# Editing a minibinder against a Methylobacterium protein

The surface this binder covers is made mostly of beta strands, with hydrophobic and aromatic side chains set among serines and charged residues. It belongs to a Methylobacterium protein of unassigned function, and the sequence here may be just one domain.

Target: MRLMILAVVALSASQAAADPCDIAAARIAAQVGGSVRTRIGPAIKMQHPEAANFSLDCKGAIISRVSGSKDDPGSVAGFAQLIARTSSLALGTTEDQAAGVMLSCVRAASRAAGTLKEAKASGLKVECFVKGDYVALEVTRP

Starting minibinder, 64 residues: MSEEEIIIKIFEEFLKKLESFGDSLYGIDAQIFTYEFRVFLKRLKKEVKDEKAIELIEEILEFV

Structure prediction before any mutation:
């Protein structure tokens, strides 16, 4: 006797997320060893040991911008690695591509301390600023 | 006008400008502006005499 009970439509776990961008940011934070702190409008404020400031910006369901700064005399290598890896995860490039564009920008900014510089390559736009121990980076997809 | 009142007005102008960045509140221009404000406050702290005004500057520096 084959009585297939017609399956009652069970709603999938629709409570998983209210905003896909928030889910993506939390996943990226875990992957890079950071955490999500709060959200203000499109901006998701993050925390990470290698950054004084660290944030992601949403445009609808996707992350459109990775930003950060470091303001101390320590090595900037960990900060640069954090931003390159975050950009790879959020903006869909390779880490090496993001790091390459960032290095190009930072080299230019280091020669012109206190001047905002820009570099574009690999489908990324990097803006950067270097003054003393302060380094700021912004990575977007133009 | 007291030194404390002057510092409060300076901080109000900073917040007004910061708010003007809108959706770019954590973008690089806002980050640079906030960094320059911290540098300005550190220099100002060296010129201020009133102990309460110094404490207020120190509180603002912890926040920004």
């Amino acid at each position: 006797m084959r009585l297939m009970i017609l399956a009652v439509v069970a709603l999938s776990a629709s409570q998983a997320a209210a905003d896909p961008c928030d889910i993506a940011a939390a996943r990226i934070a875990a992957q890079v060893g950071g955490s999500v702190r709060t959200r203000i409008g499109p901006a998701i404020k993050m925390q990470h040991p290698e950054a004084a400031n660290f944030s992601l910006d949403c445009k609808g369901a996707i992350i459109s911008r990775v930003s950060g700064s470091k303001d101390d005399p320590g090595s900037v290598a960990g900060f640069a690695q954090l931003i390159a890896r975050t950009s790879s995860l959020a903006l869909g490039t390779t880490e090496d591509q993001a790091a390459g564009v960032m290095l190009s920008c930072v080299r230019a900014a280091s020669r012109a301390a206190g001047t905002l510089k820009e570099a574009k390559a690999s489908g990324l736009k990097v803006e950067c600023f270097v003054k003393g121990d302060y380094v700021a980076l912004e990575v977007t997809r133009p | 006008m007291s030194e404390e009142e002057i510092i409060i007005k300076i901080f109000e102008e900073f917040l007004k400008k910061l708010e003007s960045f809108g959706d770019s509140l954590y973008g690089i221009d806002a980050q640079i502006f906030t960094y320059e404000f911290r540098v300005f406050l550190k220099r100002l702290k060296k010129e201020v005499k009133d102990e309460k005004a110094i404490e207020l500057i120190e509180e603002i520096l912890e926040f920004v």

All structures and binding effects here are computed, so experiments might show something different. Each candidate is made from the template, meaning the best design so far.

## 1. I28->Y

Binder I28, in helix 2, rests against target L116, E127, C128, A136, L137 and E138, with a backbone hydrogen bond to E138. Judged against the template, I28->Y confers greatly diminished predicted binding. No reliable pose emerges, possibly because tyrosine is too bulky for this site. I28 stays.

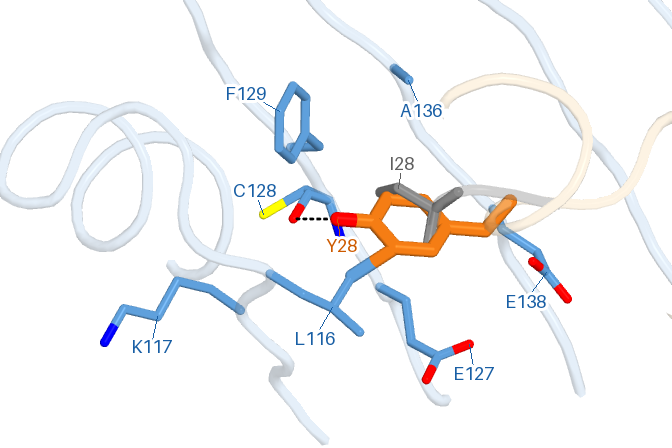
I28->Y, with the old side chain in gray, the new one in orange and target residues, including L116, E127, F129 and E138, in blue. Throughout, dashed lines are the polar contacts of just the one model drawn; the discussion ignores those that don't recur across predictions.

## 2. I28->A/R38->Q

This candidate shortens I28 and neutralizes binder R38, which forms a salt bridge with target D71. The variant is predicted to bind far less tightly than the template and is dropped. Its placement is uncertain. Lost hydrophobic packing, lost charge pairing or both could be responsible.

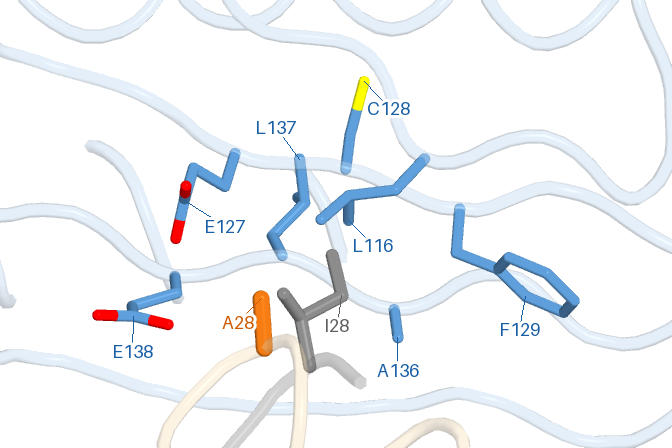
I28->A among target L116, E127, C128, A136 and E138.

## 3. Y26->M/Y35->L

Binder loop residue Y26 lies against target I40, A43, K45 and S55, while Y35 in helix 2 meets target D71, K131 and Y134. With Y26->M/Y35->L, the binder is expected to bind much less strongly. There is no dependable pose to show which ring is missed, and the template keeps both.

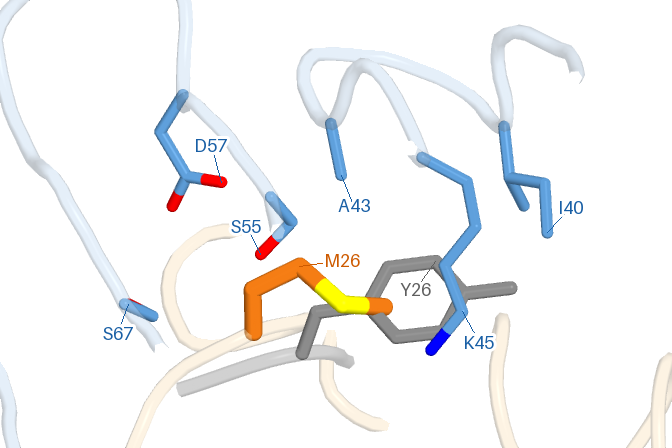
Y26->M near target I40, A43, K45 and S55.

## 4. Y35->F

This edit removes only the hydroxyl from the ring beside target D71, K131 and Y134. Compared with the template, Y35->F confers diminished binding in the prediction. The new contacts cannot be assigned, but a polar group on the ring plausibly suits these charged neighbors. Y35 remains.

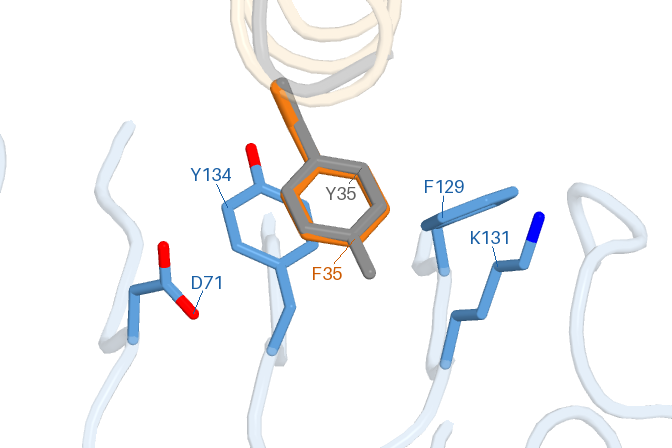
Y35->F beside target D71, F129, K131 and Y134.

## 5. G27->S/E36->Y

Binder G27, in the loop, grazes target R65, S67 and E138, and E36 in helix 2 just reaches target F129. The G27->S/E36->Y variant is modelled to bind more tightly and becomes the template.

Y36 lies against target F129 and K131 and hydrogen-bonds to K131, while S27 stays peripheral. Elsewhere, binder S24 gains a hydrogen bond to target D57 and Y26 a backbone bond to target S67, while Q31 loses its bond to target S69. The new aromatic packing is a plausible cause, though neither edit is tested alone.

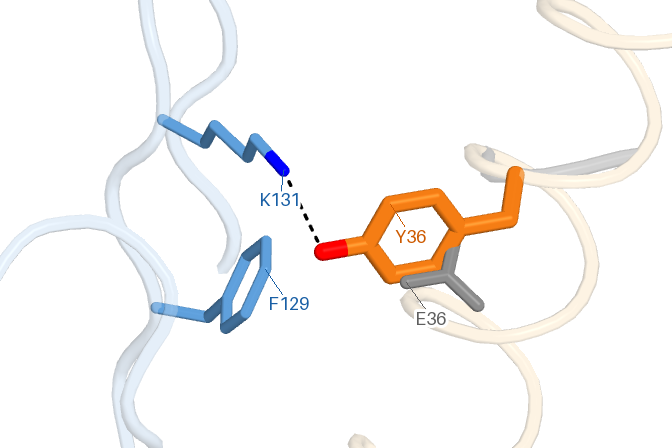
E36->Y beside target F129 and K131, with the old binder laid onto the new pose.

## 6. Y35->H/R38->K

Binder Y35 now leans on target Y134, and R38 still pairs with target D71. Edited by Y35->H/R38->K, the binder is expected to bind about as strongly, so the template stands.

H35 keeps the Y134 contact, while K38 only brushes target N53. Binder F63 and V64 gain backbone hydrogen bonds to target K45. Histidine's polar ring may stand in for tyrosine, and the salt bridge seems either dispensable or compensated.

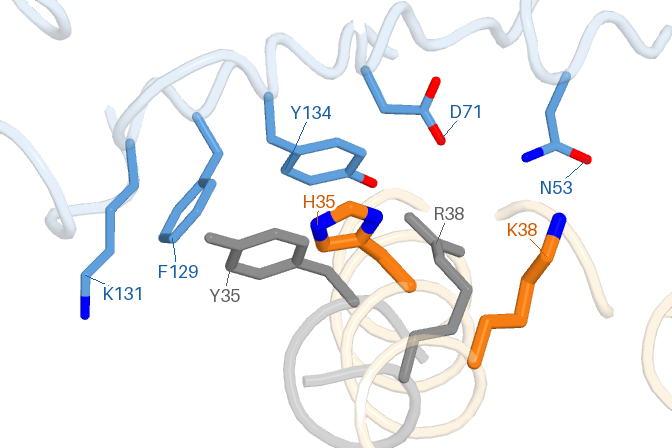
Y35->H/R38->K near target N53, D71, K131 and Y134.

## 7. I28->R/I32->F

Binder I28 sits among target L116, E127 and A136 to E138. One helical turn along, I32 covers target L116 and F129. Against the template, I28->R/I32->F confers sharply diminished computed binding and is discarded. No trustworthy pose results. A buried charge at 28 or crowding at either position could explain the loss.

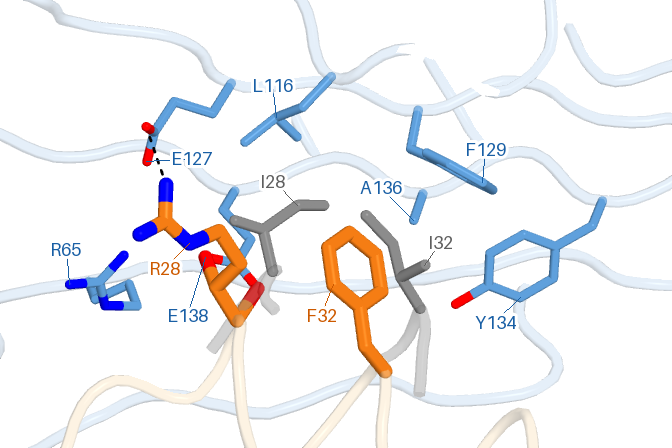
I28->R/I32->F among target L116, E127, F129, A136 and E138.

## 8. Y35->W

This edit enlarges the binder ring resting on target Y134. The Y35->W variant is predicted to bind about as tightly as the template and is not carried forward.

W35 hydrogen-bonds to target D71 and spreads over F129, K131 and Y134. However, binder R38 loses its salt bridge, and Q31 and Y36 lose some packing. These changes may cancel, and again a ring bearing a polar group is tolerated.

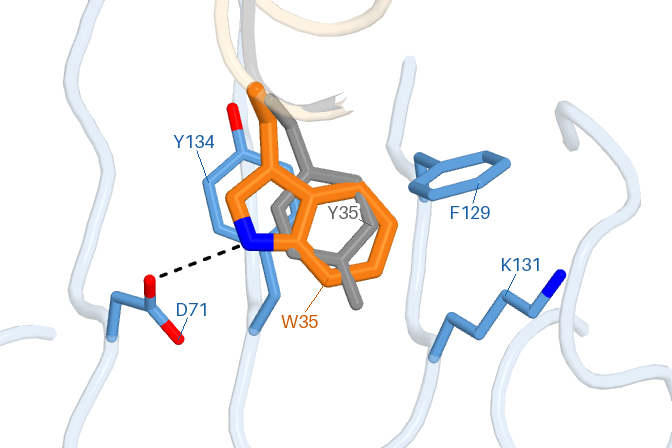
Y35->W beside target D71, F129, K131 and Y134.

## 9. D23->G/Y26->G

Binder D23 skims target P42 and R65. Y26 contacts target A43, K45 and S55 and has a backbone hydrogen bond to S67. With D23->G/Y26->G, the binder is expected to bind more strongly, and both glycines join the template.

The pose shifts, and G26 retains the backbone bond. Binder I28 regains packing with target C128, binder F63 reaches target I40, and the salt bridge to target D71 disappears. Glycine allows backbone angles that other residues resist, which may let the loop settle better. The edits' separate shares are unknown.

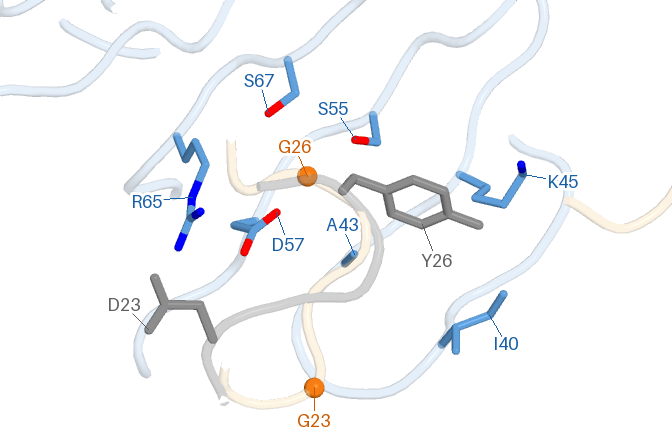
D23->G/Y26->G near target I40, A43, K45, S55, R65 and S67.

## 10. Y36->L/F63->I

Binder Y36 rests on target F129, and F63 in helix 3 on target I40. Judged against the template, Y36->L/F63->I confers diminished predicted binding and is set aside.

L36 makes no lasting contact, I63 only grazes target I40 and K45, and binder Q31 loses its packing with target A136. The smaller aliphatic side chains probably lack the rings' reach, though either edit could dominate.

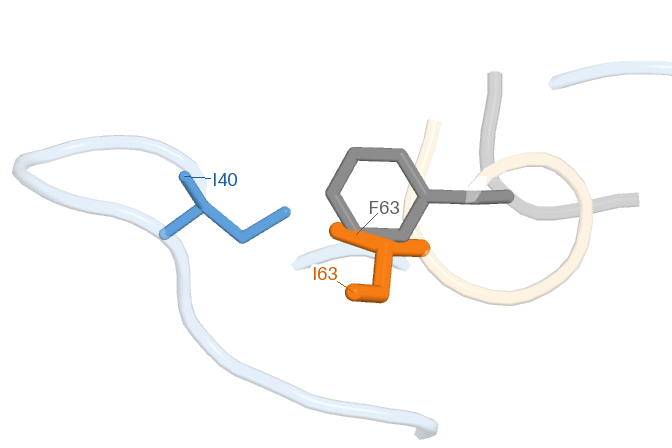
F63->I beside target I40.

## 11. Q31->R/F63->H

Binder Q31, in helix 2, touches target A136, hydrogen-bonds to the L137 backbone and has a backbone bond to Y134. F63 lies on target I40. The Q31->R/F63->H variant is computed to bind more tightly and is the new template.

R31 hydrogen-bonds to target S55 and S67, runs along S67, G68 and A136, and keeps the Y134 bond. Binder I32 and Y35 gain packing, while H63 scarcely meets target K45. Arginine's long, hydrogen-donating side chain seems suited to these serines, although this pair does not isolate its effect.

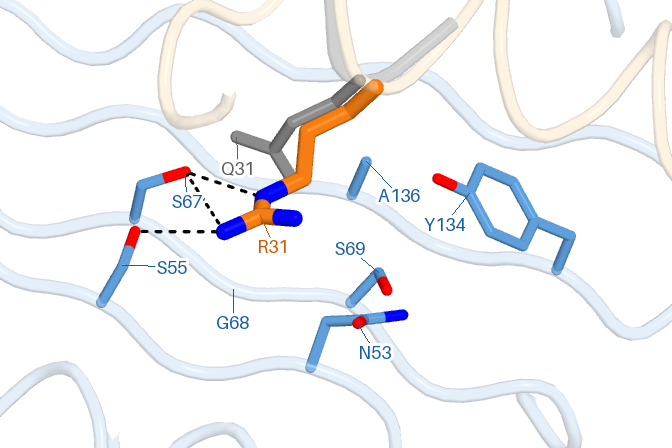
Q31->R among target S55, S67, G68, Y134 and A136.

## 12. L25->F

Binder loop residue L25 covers target I40, A43 and K45. Edited by L25->F, the binder is expected to bind more strongly, and the edit is carried forward. F25 keeps those neighbors and also reaches target S55. A rigid ring may sit better than leucine on the hydrophobic patch of target I40 and A43.

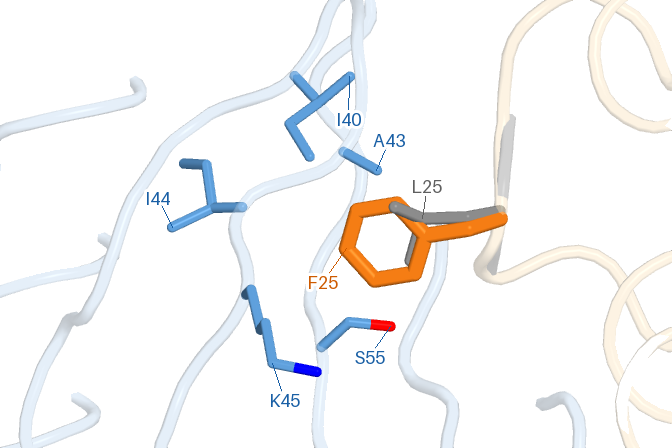
L25->F against target I40, A43, I44, K45 and S55.

## 13. R31->K/I32->V

Binder R31 hydrogen-bonds to target S55 and S67, and I32 spans target L116 and F129. Relative to the template, R31->K/I32->V confers diminished modelled binding and is not kept.

K31 preserves the packing and backbone bond but not the serine bonds. V32 no longer reaches target L116, and binder S24 loses a hydrogen bond to target R65. Positive charge alone may not replace arginine's bonding geometry, but the shorter valine could also account for the decline.

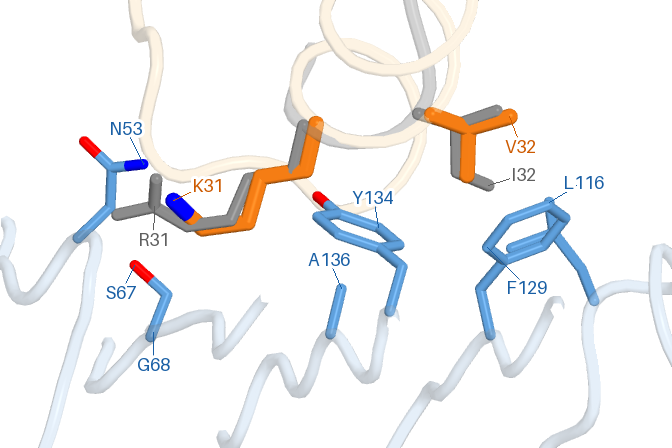
R31->K/I32->V near target S67, G68, L116, F129 and A136.

## 14. G23->A/I32->W

Binder G23 hardly contacts target I40 and P42, whereas I32 sits against target L116 and F129. The G23->A/I32->W variant is predicted to bind far less tightly, leaving the template unchanged. The binder cannot be placed reliably. Tryptophan may overfill its site, and alanine may restrict the loop.

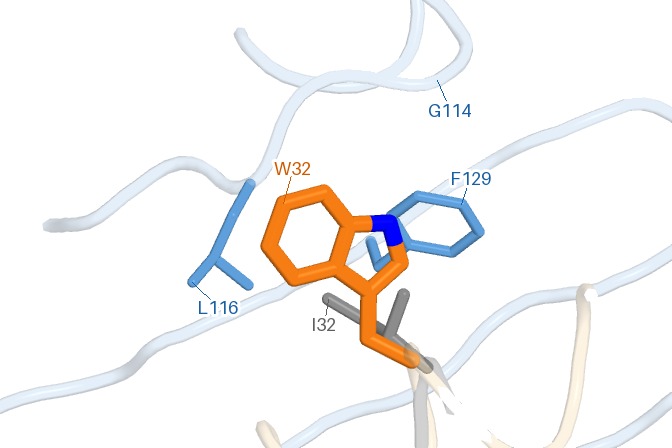
I32->W beside target G114, L116 and F129.

## 15. S27->I/R31->M

Binder S27 brushes target R65 and E138, and R31 bonds to target S55 and S67. With S27->I/R31->M, the binder is expected to bind much less strongly, so neither edit stays.

M31 lies along target S67 and G68 without the serine bonds, I27 remains marginal, and binder F25 and I32 both lose packing. As with lysine, the missing hydrogen bonds may matter, though a branched residue at 27 could also distort the loop.

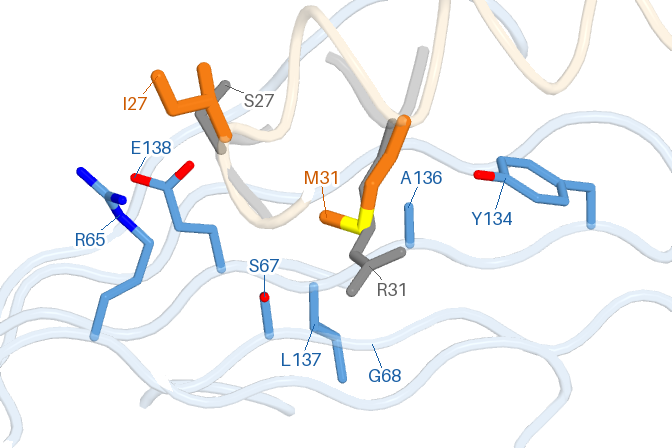
S27->I/R31->M near target R65, S67, G68, Y134 and E138.

## 16. F25->R/I28->T

Binder F25 covers target I40, A43, K45 and S55, and I28 fills the site around target L116 and A136. Judged against the template, F25->R/I28->T confers greatly diminished predicted binding and is dropped. No convincing pose is found. Both edits put polar groups where hydrophobic ones were, a likely cost at either site.

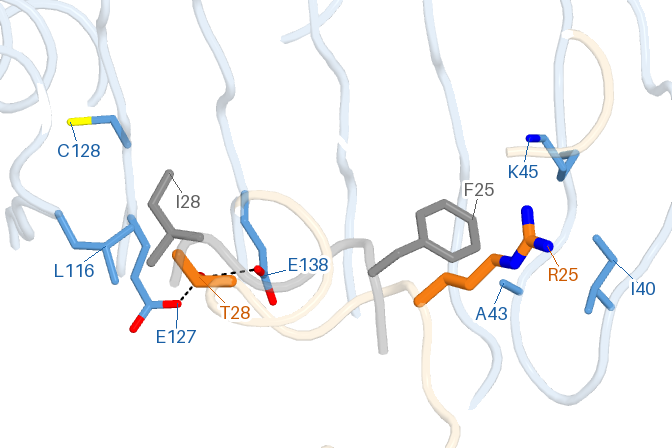
F25->R/I28->T near target I40, A43, K45, L116 and E138.

## 17. S2->N/F25->P

Binder S2 has no persistent target contact, while F25 lies across target I40, A43, K45 and S55. The S2->N/F25->P variant is modelled to bind about as tightly as the template, which is retained.

P25 holds only target I40 and A43, and binder S24 gains packing with target P42. Covering the hydrophobic patch may matter more than ring size, or proline's stiffness may offset the lost contacts.

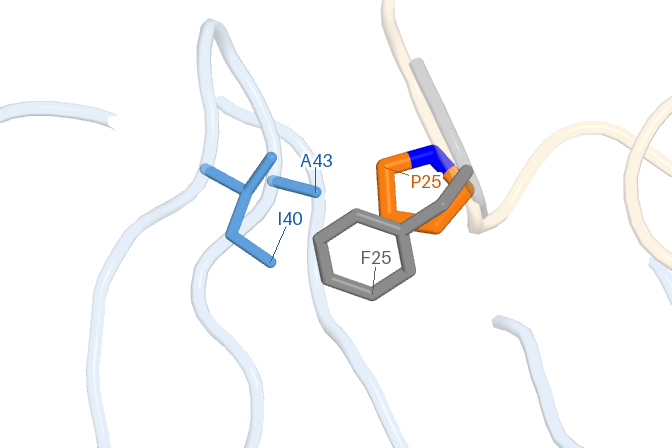
F25->P beside target I40 and A43, with the old binder laid onto the new pose.

## 18. S24->Y/H63->W

Binder S24 hydrogen-bonds to target D57 and R65, and H63 now has a backbone bond to target K45. Edited by S24->Y/H63->W, the binder is expected to bind less strongly, and the template stands.

Y24 instead lies on target I40, G41 and P42. W63 keeps the backbone bond and leans on target V9 and K45, and binder R38 pairs with target D71 again. These gains may not repay the lost serine bonds, but the contacts do not settle the cause.

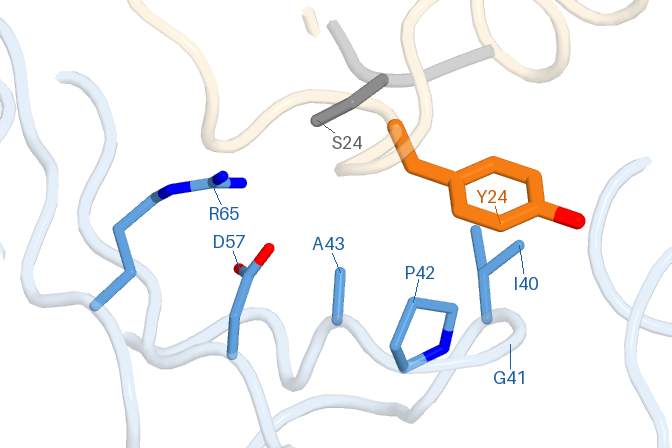
S24->Y near target I40, G41, P42, D57 and R65.

## The resulting design

Candidate 12 is the best overall and is predicted to bind far better than the start. It carries D23->G/L25->F/Y26->G/G27->S/Q31->R/E36->Y/F63->H.

Final sequence: MSEEEIIIKIFEEFLKKLESFGGSFGSIDARIFTYYFRVFLKRLKKEVKDEKAIELIEEILEHV

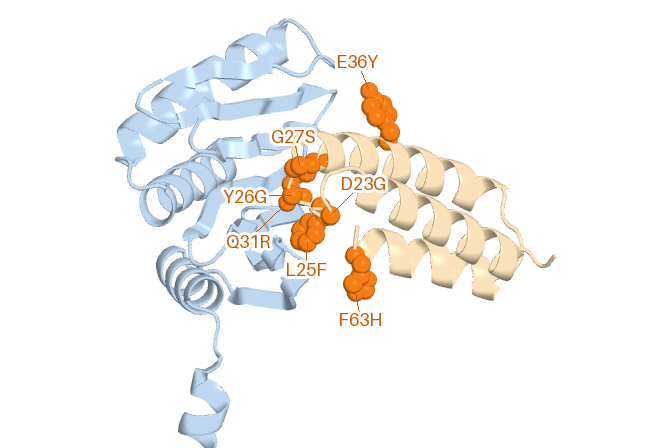
The whole final complex, with the target pale blue, the binder pale orange and side chains that differ from the start as orange spheres.

## What this target wants

The predictions favor an interface carried by binder helix 2 and the loop before it. Medium-sized hydrophobic side chains suit binder positions 28 and 32, where isoleucines cover the target around L116, F129 and A136. Arginine is favored at 31, bonding to target S55 and S67. Position 35 prefers a ring with a polar group, and tyrosine at 36 fits against target F129 and K131.

In the loop, the predictions favor a small hydrogen-bonding residue at 24 facing target D57 and R65, a nonpolar ring at 25 over target I40 and A43, and glycines at 23 and 26. The salt bridge from binder R38 appears optional, and binder H63 contributes a backbone hydrogen bond.

Single edits argue against tyrosine at 28 and phenylalanine at 35. Paired edits, whose effects are harder to assign, argue against small or polar residues at 28, resizing 32, lysine or methionine at 31, charge at 25 and bulk at 24. Extra contacts alone do not ensure better predicted binding when existing hydrogen bonds are given up.